# Designing a binder for the FAD-binding domain of Stc4

The target is the FAD-binding FR-type domain of Stc4, the reductase subunit of stachydrine N-demethylase from Rhizobium meliloti.

Target sequence: SDAEPLECVTRTPEAPNVVTFSFQSPSGALFNHDPGQFVTLELPAPGGPLYRTYTISSAPSRPTALTITVKAQDGSTGTRWMLDNLHKGMRIRAIGPAGKFSIV

Starting binder, 80 residues: GMTEKELVKLVKKAIKESGGDDEEKMKPVFETLESIFLAKLKGKINAKVVAKFEKQMEKFDDEQQQVFSLAFVKVSKAMQ

In silico complex, binder last:
Amino acid sequence: SDAEPLECVTRTPEAPNVVTFSFQSPSGALFNHDPGQFVTLELPAPGGPLYRTYTISSAPSRPTALTITVKAQDGSTGTRWMLDNLHKGMRIRAIGPAGKFSIV
Amino acid sequence: GMTEKELVKLVKKAIKESGGDDEEKMKPVFETLESIFLAKLKGKINAKVVAKFEKQMEKFDDEQQQVFSLAFVKVSKAMQ
Repeated sequence: SDAEPLECVTRTPEAPNVVTFSFQSPSGALFNHDPGQFVTLELPAPGGPLYRTYTISSAPSRPTALTITVKAQDGSTGTRWMLDNLHKGMRIRAIGPAGKFSIV
Repeated sequence: GMTEKELVKLVKKAIKESGGDDEEKMKPVFETLESIFLAKLKGKINAKVVAKFEKQMEKFDDEQQQVFSLAFVKVSKAMQ
């Protein structure tokens, strides 16, 4: 079965143009990942969905939340969209097996 | 063994050869990702190399990231 949408629960500015986003499953599902694995997000940007893949920064020992740390630079449309628009309470699809963020 | 720089070159070459994100054109990217995945499962690619490759992937341009991400999703579903 496909992964359910993830809900952004915090966003933490780390530095200029660097933000850590924390997500939880609305259903309470736990995240099953190994350290250093990554997640693909479907971003609802103008002009159609953008797909972006980020390394998961949260520890597998705390499986109730999944975090990514994103850095936007000039010309980075997907990450800029996230920094400008992705706020607490919004839901973003995590593409691929939810709880199985493992490949490569 | 293969280095993260070699993986980056393989993936970027496949993306360039695809010329787009439609499924028929992405065949070279699907094949490249499948080969990397199988090599990793067989222990032919070091886990540290994969981690370094993942960090380099974040530096791809918009088109490269789009094509990679779409191909990654399809390959991961097919190989479950």

Every structure and binding effect described here comes from computation; none has been measured in a laboratory.

## D to E at position 62

Binder D62 sits on helix 4, where it forms a salt bridge with target R52, hydrogen-bonds to the side chain and backbone of T77, and rests against T77. What happens if the acid stays but its side chain grows by one carbon?

Result: the mutation is predicted to strengthen binding, so E62 joins the current lead. E62 keeps the salt bridge and both hydrogen bonds, and it also reaches S76. The modelled pose shifts as well: I36 now meets target F38 and V50 meets G36 and T55, while E54 loses its contact with F38. The longer acid may simply cover more of the target here, but the shift makes it hard to say how much of the gain is local.

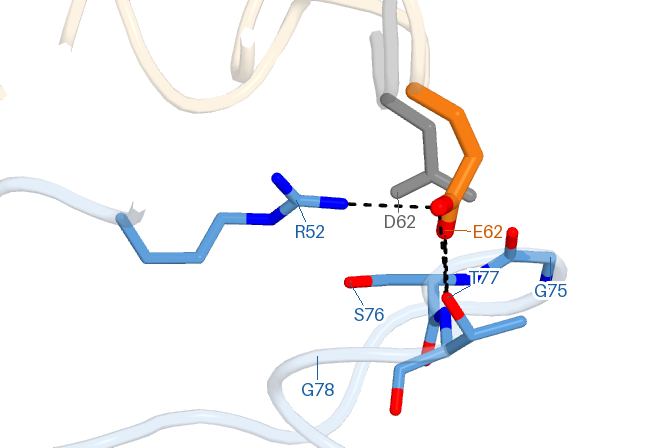
Mutation of D to E at position 62, with the old side chain in gray, the new one in orange and target residues R52, G75, S76, T77 and G78 in blue. Throughout, dashed lines are the polar contacts of just the one model drawn; the text goes by what most predictions agree on, which may be fewer bonds.

## L to F at position 70, with K to Y at position 77

Both residues are on helix 4. L70 lies against target Y51, and K77 forms a salt bridge with target D2. Can aromatic rings do better at both places?

Result: this double mutant underperforms the current lead in silico, and neither mutation is kept. F70 still touches Y51. Y77 loses the salt bridge and lies against G96 and P97 instead. Tyrosine carries no positive charge to pair with D2, which may contribute, but the two mutations were not tested apart.

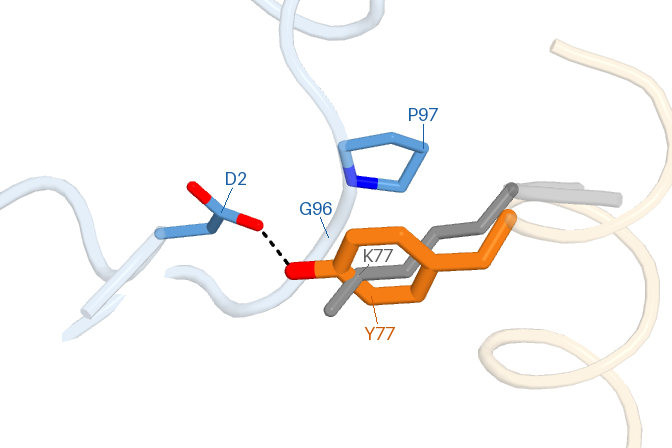
Mutation of K to Y at position 77, shown with target residues D2, G96 and P97.

## E to L at position 54, with S to E at position 69

On helix 3, E54 hydrogen-bonds to target T55. On helix 4, S69 hydrogen-bonds to the backbone of Y51 and T53 and to the side chain of T53, and it also touches R52. Does the interface accept a greasy residue at the first position and a larger, charged one at the second?

Result: the pair is predicted to be severely damaging, and the current lead stands. The model gives no reliable placement for this mutant, so there are no new contacts to read. One plausible factor is that glutamate is bulkier than the serine it replaces in a closely contacted spot, though the data cannot divide the blame between the two mutations.

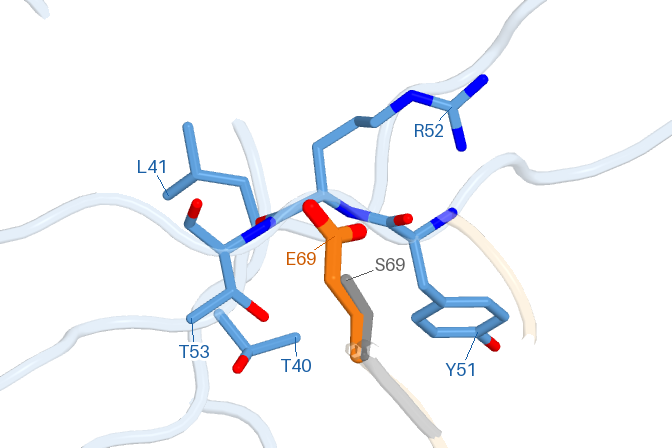
Mutation of S to E at position 69, laid onto the earlier design's pose, with target residues T40, L41, Y51, R52 and T53.

## E to Y at position 62

Back to position 62, where E62 now holds the salt bridge with target R52, the hydrogen bonds to T77 and the contact with S76. Could a large aromatic residue with a hydroxyl group replace the acid?

Result: predicted affinity decreases sharply, and E62 stays. Y62 turns up against target L50, with every contact to R52, S76 and T77 gone. Tyrosine is neutral, so it cannot replace the salt bridge, and that is a likely part of the loss.

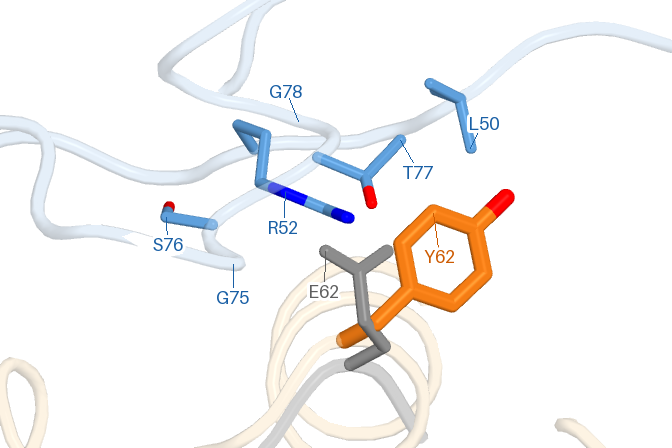
Mutation of E to Y at position 62, shown with target residues L50, R52, G75, S76, T77 and G78.

## E to M at position 62

Methionine is close to glutamate in length but has no charge. Is reach alone enough to hold the place of E62 beside R52 and T77?

Result: no; the mutant falls far behind the current lead in silico, and E62 remains. M62 still touches T77, but the salt bridge and the hydrogen bonds disappear. Since the length is similar, the missing charge and polarity are the likelier cause.

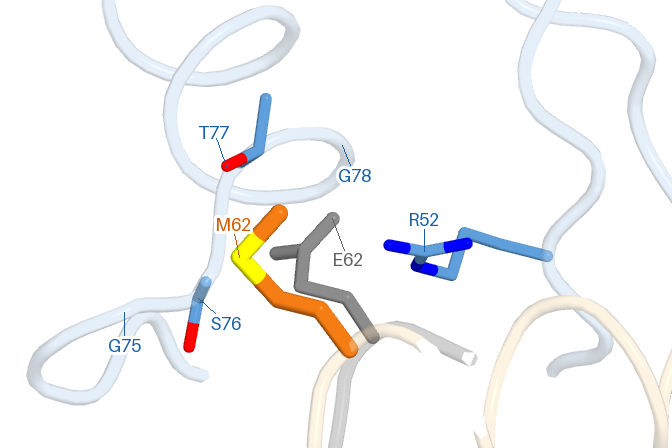
Mutation of E to M at position 62, shown with target residues R52, G75, S76, T77 and G78.

## E to L at position 58

E58, on helix 3, forms a salt bridge with target K71, and its own backbone hydrogen-bonds to Q73. What if this acid becomes a leucine?

Result: the mutation is predicted to weaken binding by a wide margin, so E58 is kept. L58 has no dependable modelled position. Leucine cannot pair with the positive charge of K71, which may explain at least some of the drop.

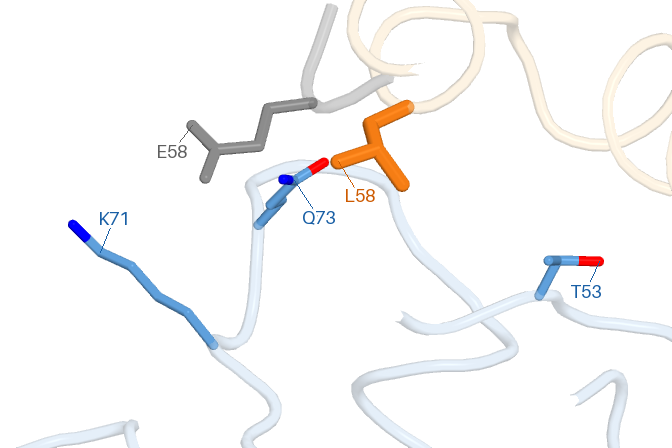
Mutation of E to L at position 58, shown with target residues K71, Q73 and T53.

## K to R at position 40, with E to I at position 62

K40, on helix 2, makes only a faint contact with target Q37. E62 is still the acid facing R52 and T77. How does a swap of one positive residue for another fare alongside a branched, greasy residue at 62?

Result: the double mutant is predicted to be highly damaging, and neither mutation is carried forward. Neither new side chain is placed with confidence. The loss of the acid at 62 is a reasonable suspect, as isoleucine has no charge to offer R52, but K to R at position 40 was not tested alone.

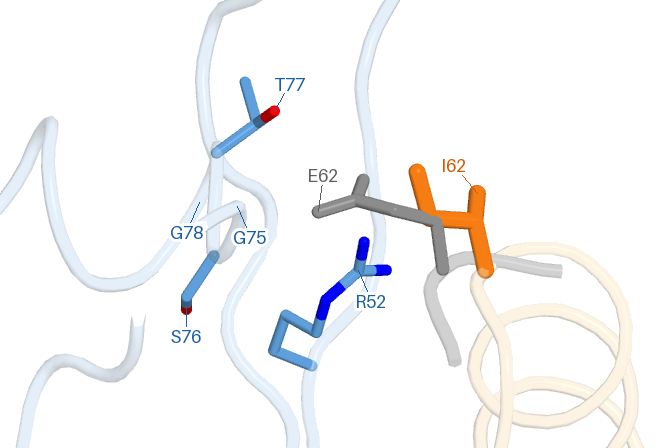
Mutation of E to I at position 62, shown with target residues R52, G75, S76, T77 and G78.

## F to L at position 60, with S to Q at position 76

F60 lies in the loop before helix 4 and has no steady contact with the target. S76, late in helix 4, only grazes target P97. Is there anything to gain from a smaller greasy residue at 60 and a longer polar one at 76?

Result: the double mutant outperforms the current lead in silico, so L60 and Q76 are both carried forward. Q76 hydrogen-bonds to the backbone of G96 and rests against P97, while L60 still has no steady target contact. Contacts also rearrange elsewhere: F53 gains T55 and F72 gains T53, while V50 loses G36 and M57 loses T53. The longer, polar side chain of Q76 offers a plausible reason, but the two mutations arrived together and the credit cannot be assigned.

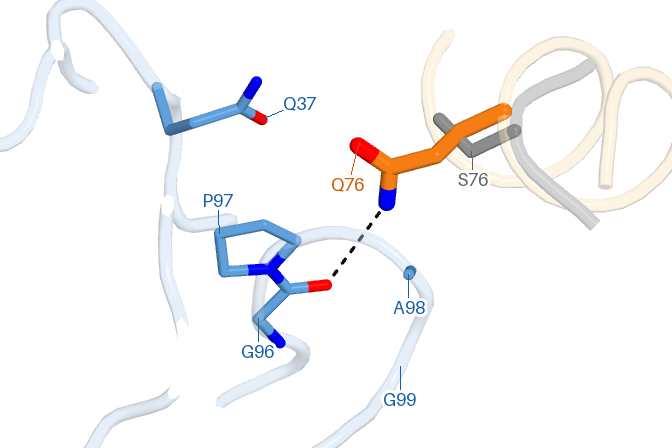
Mutation of S to Q at position 76, shown with target residues Q37, G96, P97, A98 and G99.

## I to K at position 36

Binder I36, on helix 2, lies against target F38. Would a long, positively charged side chain serve as well there?

Result: this mutant is predicted to bind less well than the current lead, and I36 stays. K36 keeps touching F38 and adds a hydrogen bond to the backbone of target G36. Elsewhere, though, I45 loses G36, F53 loses T55 and F72 loses T53. A charged side chain is probably a poorer partner for the aromatic, greasy F38, and the new hydrogen bond does not make up for it.

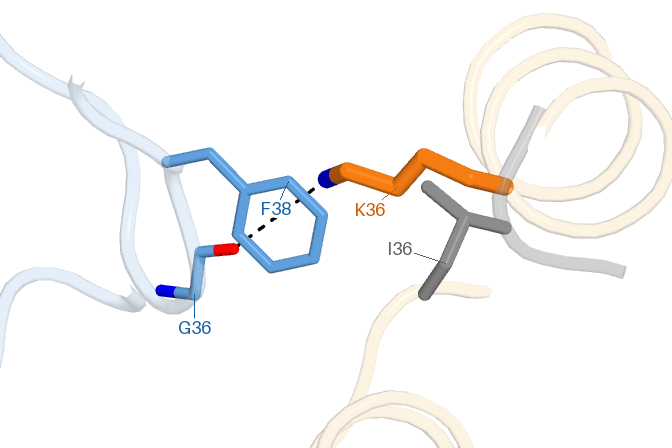
Mutation of I to K at position 36, shown with target residues G36 and F38.

## I to Y at position 36

If charge is a poor fit for this spot, what about an aromatic residue in place of I36, facing the ring of target F38?

Result: predicted affinity drops steeply, and I36 is kept again. Y36 does touch F38, yet I45 loses G36, and both V50 and F53 lose T55. Tyrosine's greater size may disturb the neighbouring contacts, though those changes alone don't clearly account for so large a fall.

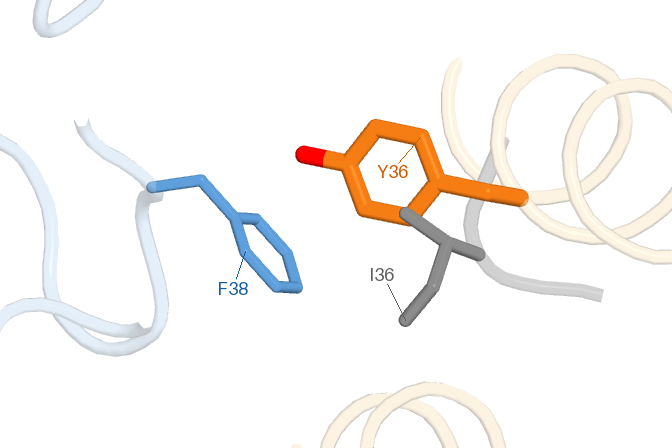
Mutation of I to Y at position 36, shown with target residue F38.

## V to F at position 73

V73, on helix 4, touches target T40 and I95. Does a larger greasy side chain make more of this patch?

Result: the mutant underperforms the current lead in silico, so V73 remains. F73 keeps I95 and reaches D2 and G96, but it gives up T40. More contacts do not mean a better prediction here, perhaps because the bulkier ring suits the space less well than compact valine.

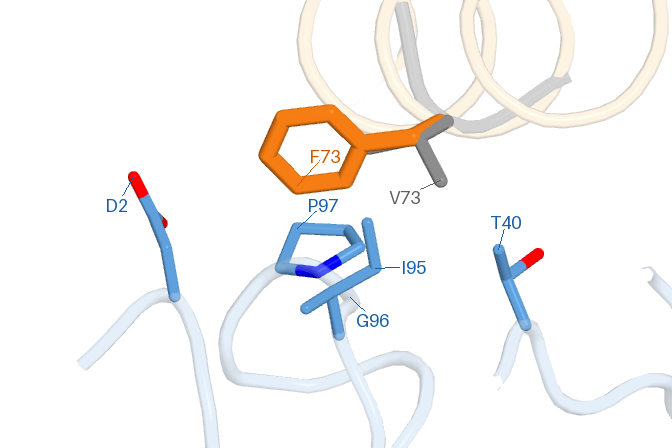
Mutation of V to F at position 73, shown with target residues D2, T40, I95, G96 and P97.

## E to K at position 54

E54 hydrogen-bonds to target T55. What does reversing its charge do?

Result: the mutation is predicted to be tolerated, with binding about level with the current lead. With no gain to bank, E54 stays. K54 makes only slight contact with T55, which suggests that the hydrogen bond from E54 contributes little to the prediction.

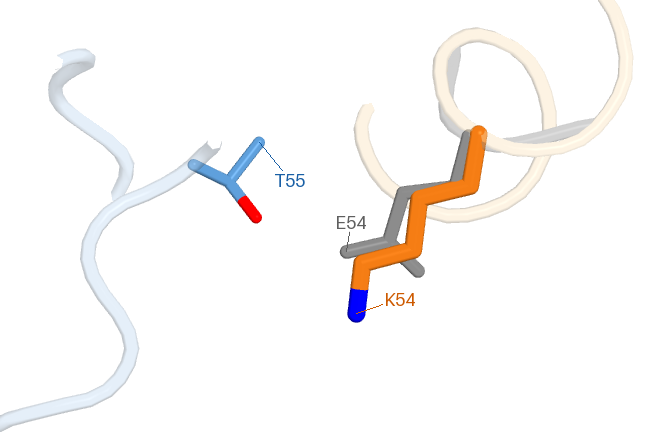
Mutation of E to K at position 54, shown with target residue T55.

## E to S at position 62

In the current lead, E62 holds its salt bridge with R52, hydrogen-bonds to S76 and T77, and also touches G75. Can a small polar residue do the same work?

Result: the mutation is predicted to be strongly damaging, and E62 stays. S62 has no trustworthy modelled position. Serine is polar but short and neutral, so it cannot supply the salt bridge, a likely reason for the loss.

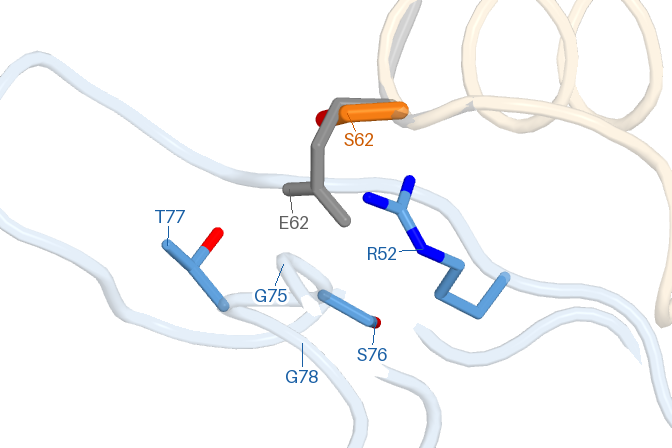
Mutation of E to S at position 62, laid onto the earlier design's pose, with target residues R52, G75, S76, T77 and G78.

## Q to M at position 66

Q66, on helix 4, lies against target L50 and hydrogen-bonds to the backbone of Y51 and the side chain of R52. Could a greasy side chain of similar length take over?

Result: the mutant falls well short of the current lead in silico, and Q66 is retained. M66 touches both L50 and Y51, but the hydrogen bonds are gone. Methionine lacks glutamine's polar amide group, which is the probable cause.

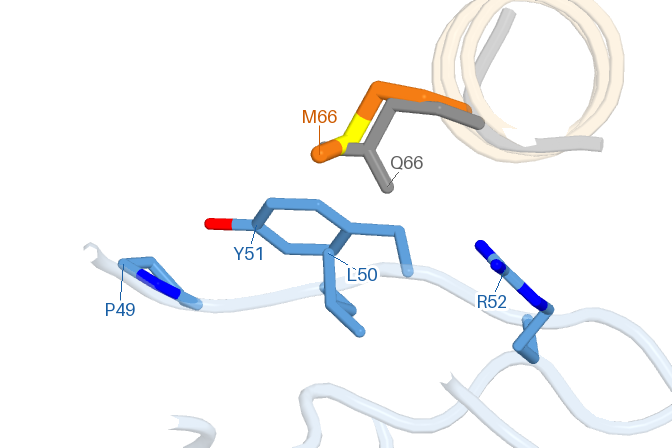
Mutation of Q to M at position 66, shown with target residues P49, L50, Y51 and R52.

## E to D at position 62

This mutation returns position 62 to its original residue, now with L60 and Q76 in place. E62 contacts R52, G75, S76 and T77. Does the shorter acid still hold up?

Result: the mutation is predicted to be advantageous, and D62 enters the current lead. D62 keeps the salt bridge with R52, the hydrogen bonds to T77 and the contact with S76, but loses G75 and the hydrogen bond to S76. The contacts don't explain the gain. The preference between the two acids has reversed since the first mutant, which may reflect the changed surroundings or the limits of the prediction.

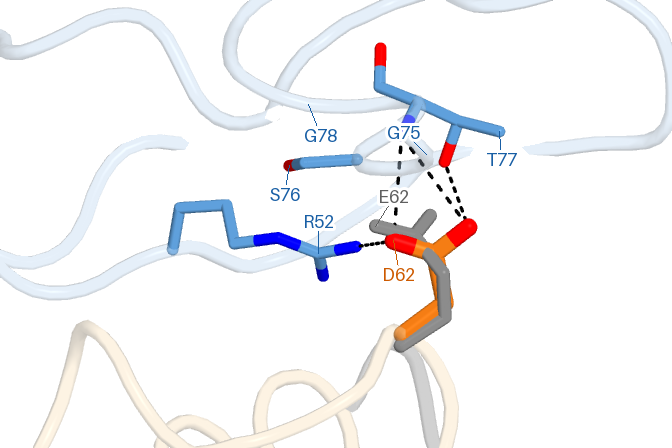
Mutation of E to D at position 62, shown with target residues R52, G75, S76, T77 and G78.

## F to Y at position 68, with Q to M at position 80

F68, on helix 4, lies against target T53. Q80, at the very end of the chain, hydrogen-bonds to the backbone of A98. What do an added hydroxyl at 68 and a greasy side chain at 80 bring?

Result: the pair is predicted to weaken binding, and neither mutation is kept. Y68 still touches T53. M80 swaps its hydrogen bond for contact with P97. Losing that polar contact may matter, but the effects of the two mutations cannot be separated.

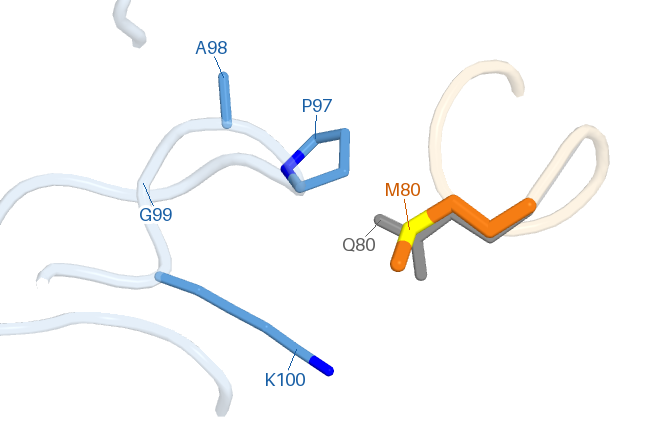
Mutation of Q to M at position 80, shown with target residues P97, A98, G99 and K100.

## The final design

The best design is the current lead carrying L60, Q76 and D62. Because position 62 has returned to its original residue, only L60 and Q76 separate it from the starting binder, and it is predicted to bind far better than that start.

Final binder: GMTEKELVKLVKKAIKESGGDDEEKMKPVFETLESIFLAKLKGKINAKVVAKFEKQMEKLDDEQQQVFSLAFVKVQKAMQ

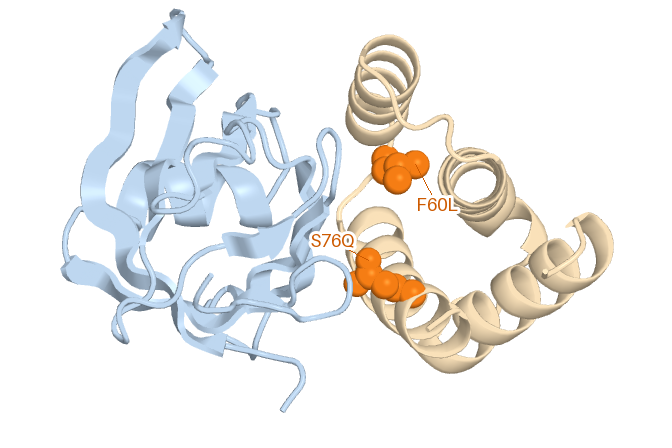
The whole final complex, with the target in pale blue, the binder in pale orange and the side chains that differ from the start as orange spheres.

## What this target wants from a binder

The predictions favor an acid at position 62, facing target R52 and T77. Y, M and S each cost a great deal there, and so did I in a double mutant. The choice between D and E is less settled, since each came out ahead once. An acid is also favored at 58, near K71, where L does badly.

Position 66 calls for a polar side chain that can hydrogen-bond around Y51 and R52; methionine's greasy contact is no substitute. S69 makes similar polar contacts with Y51 and T53 and looks worth keeping, although its only replacement was tested alongside another mutation.

Against the greasy parts of the target, fit counts for more than bulk. Isoleucine is favored over K and Y at position 36, beside F38, and valine over F at position 73, beside T40 and I95.

Near the end of helix 4, Q76, K77 and Q80 offer polar or charged contacts to G96, D2 and A98. Keeping them is sensible but less certain, because each was changed only in a pair. Position 54 appears more forgiving, as E and K come out about level.

The main things to avoid are removing the acid at 62 or 58, trading the hydrogen bonds of Q66 for greasy contact, and assuming that a larger side chain or a longer list of contacts means stronger predicted binding.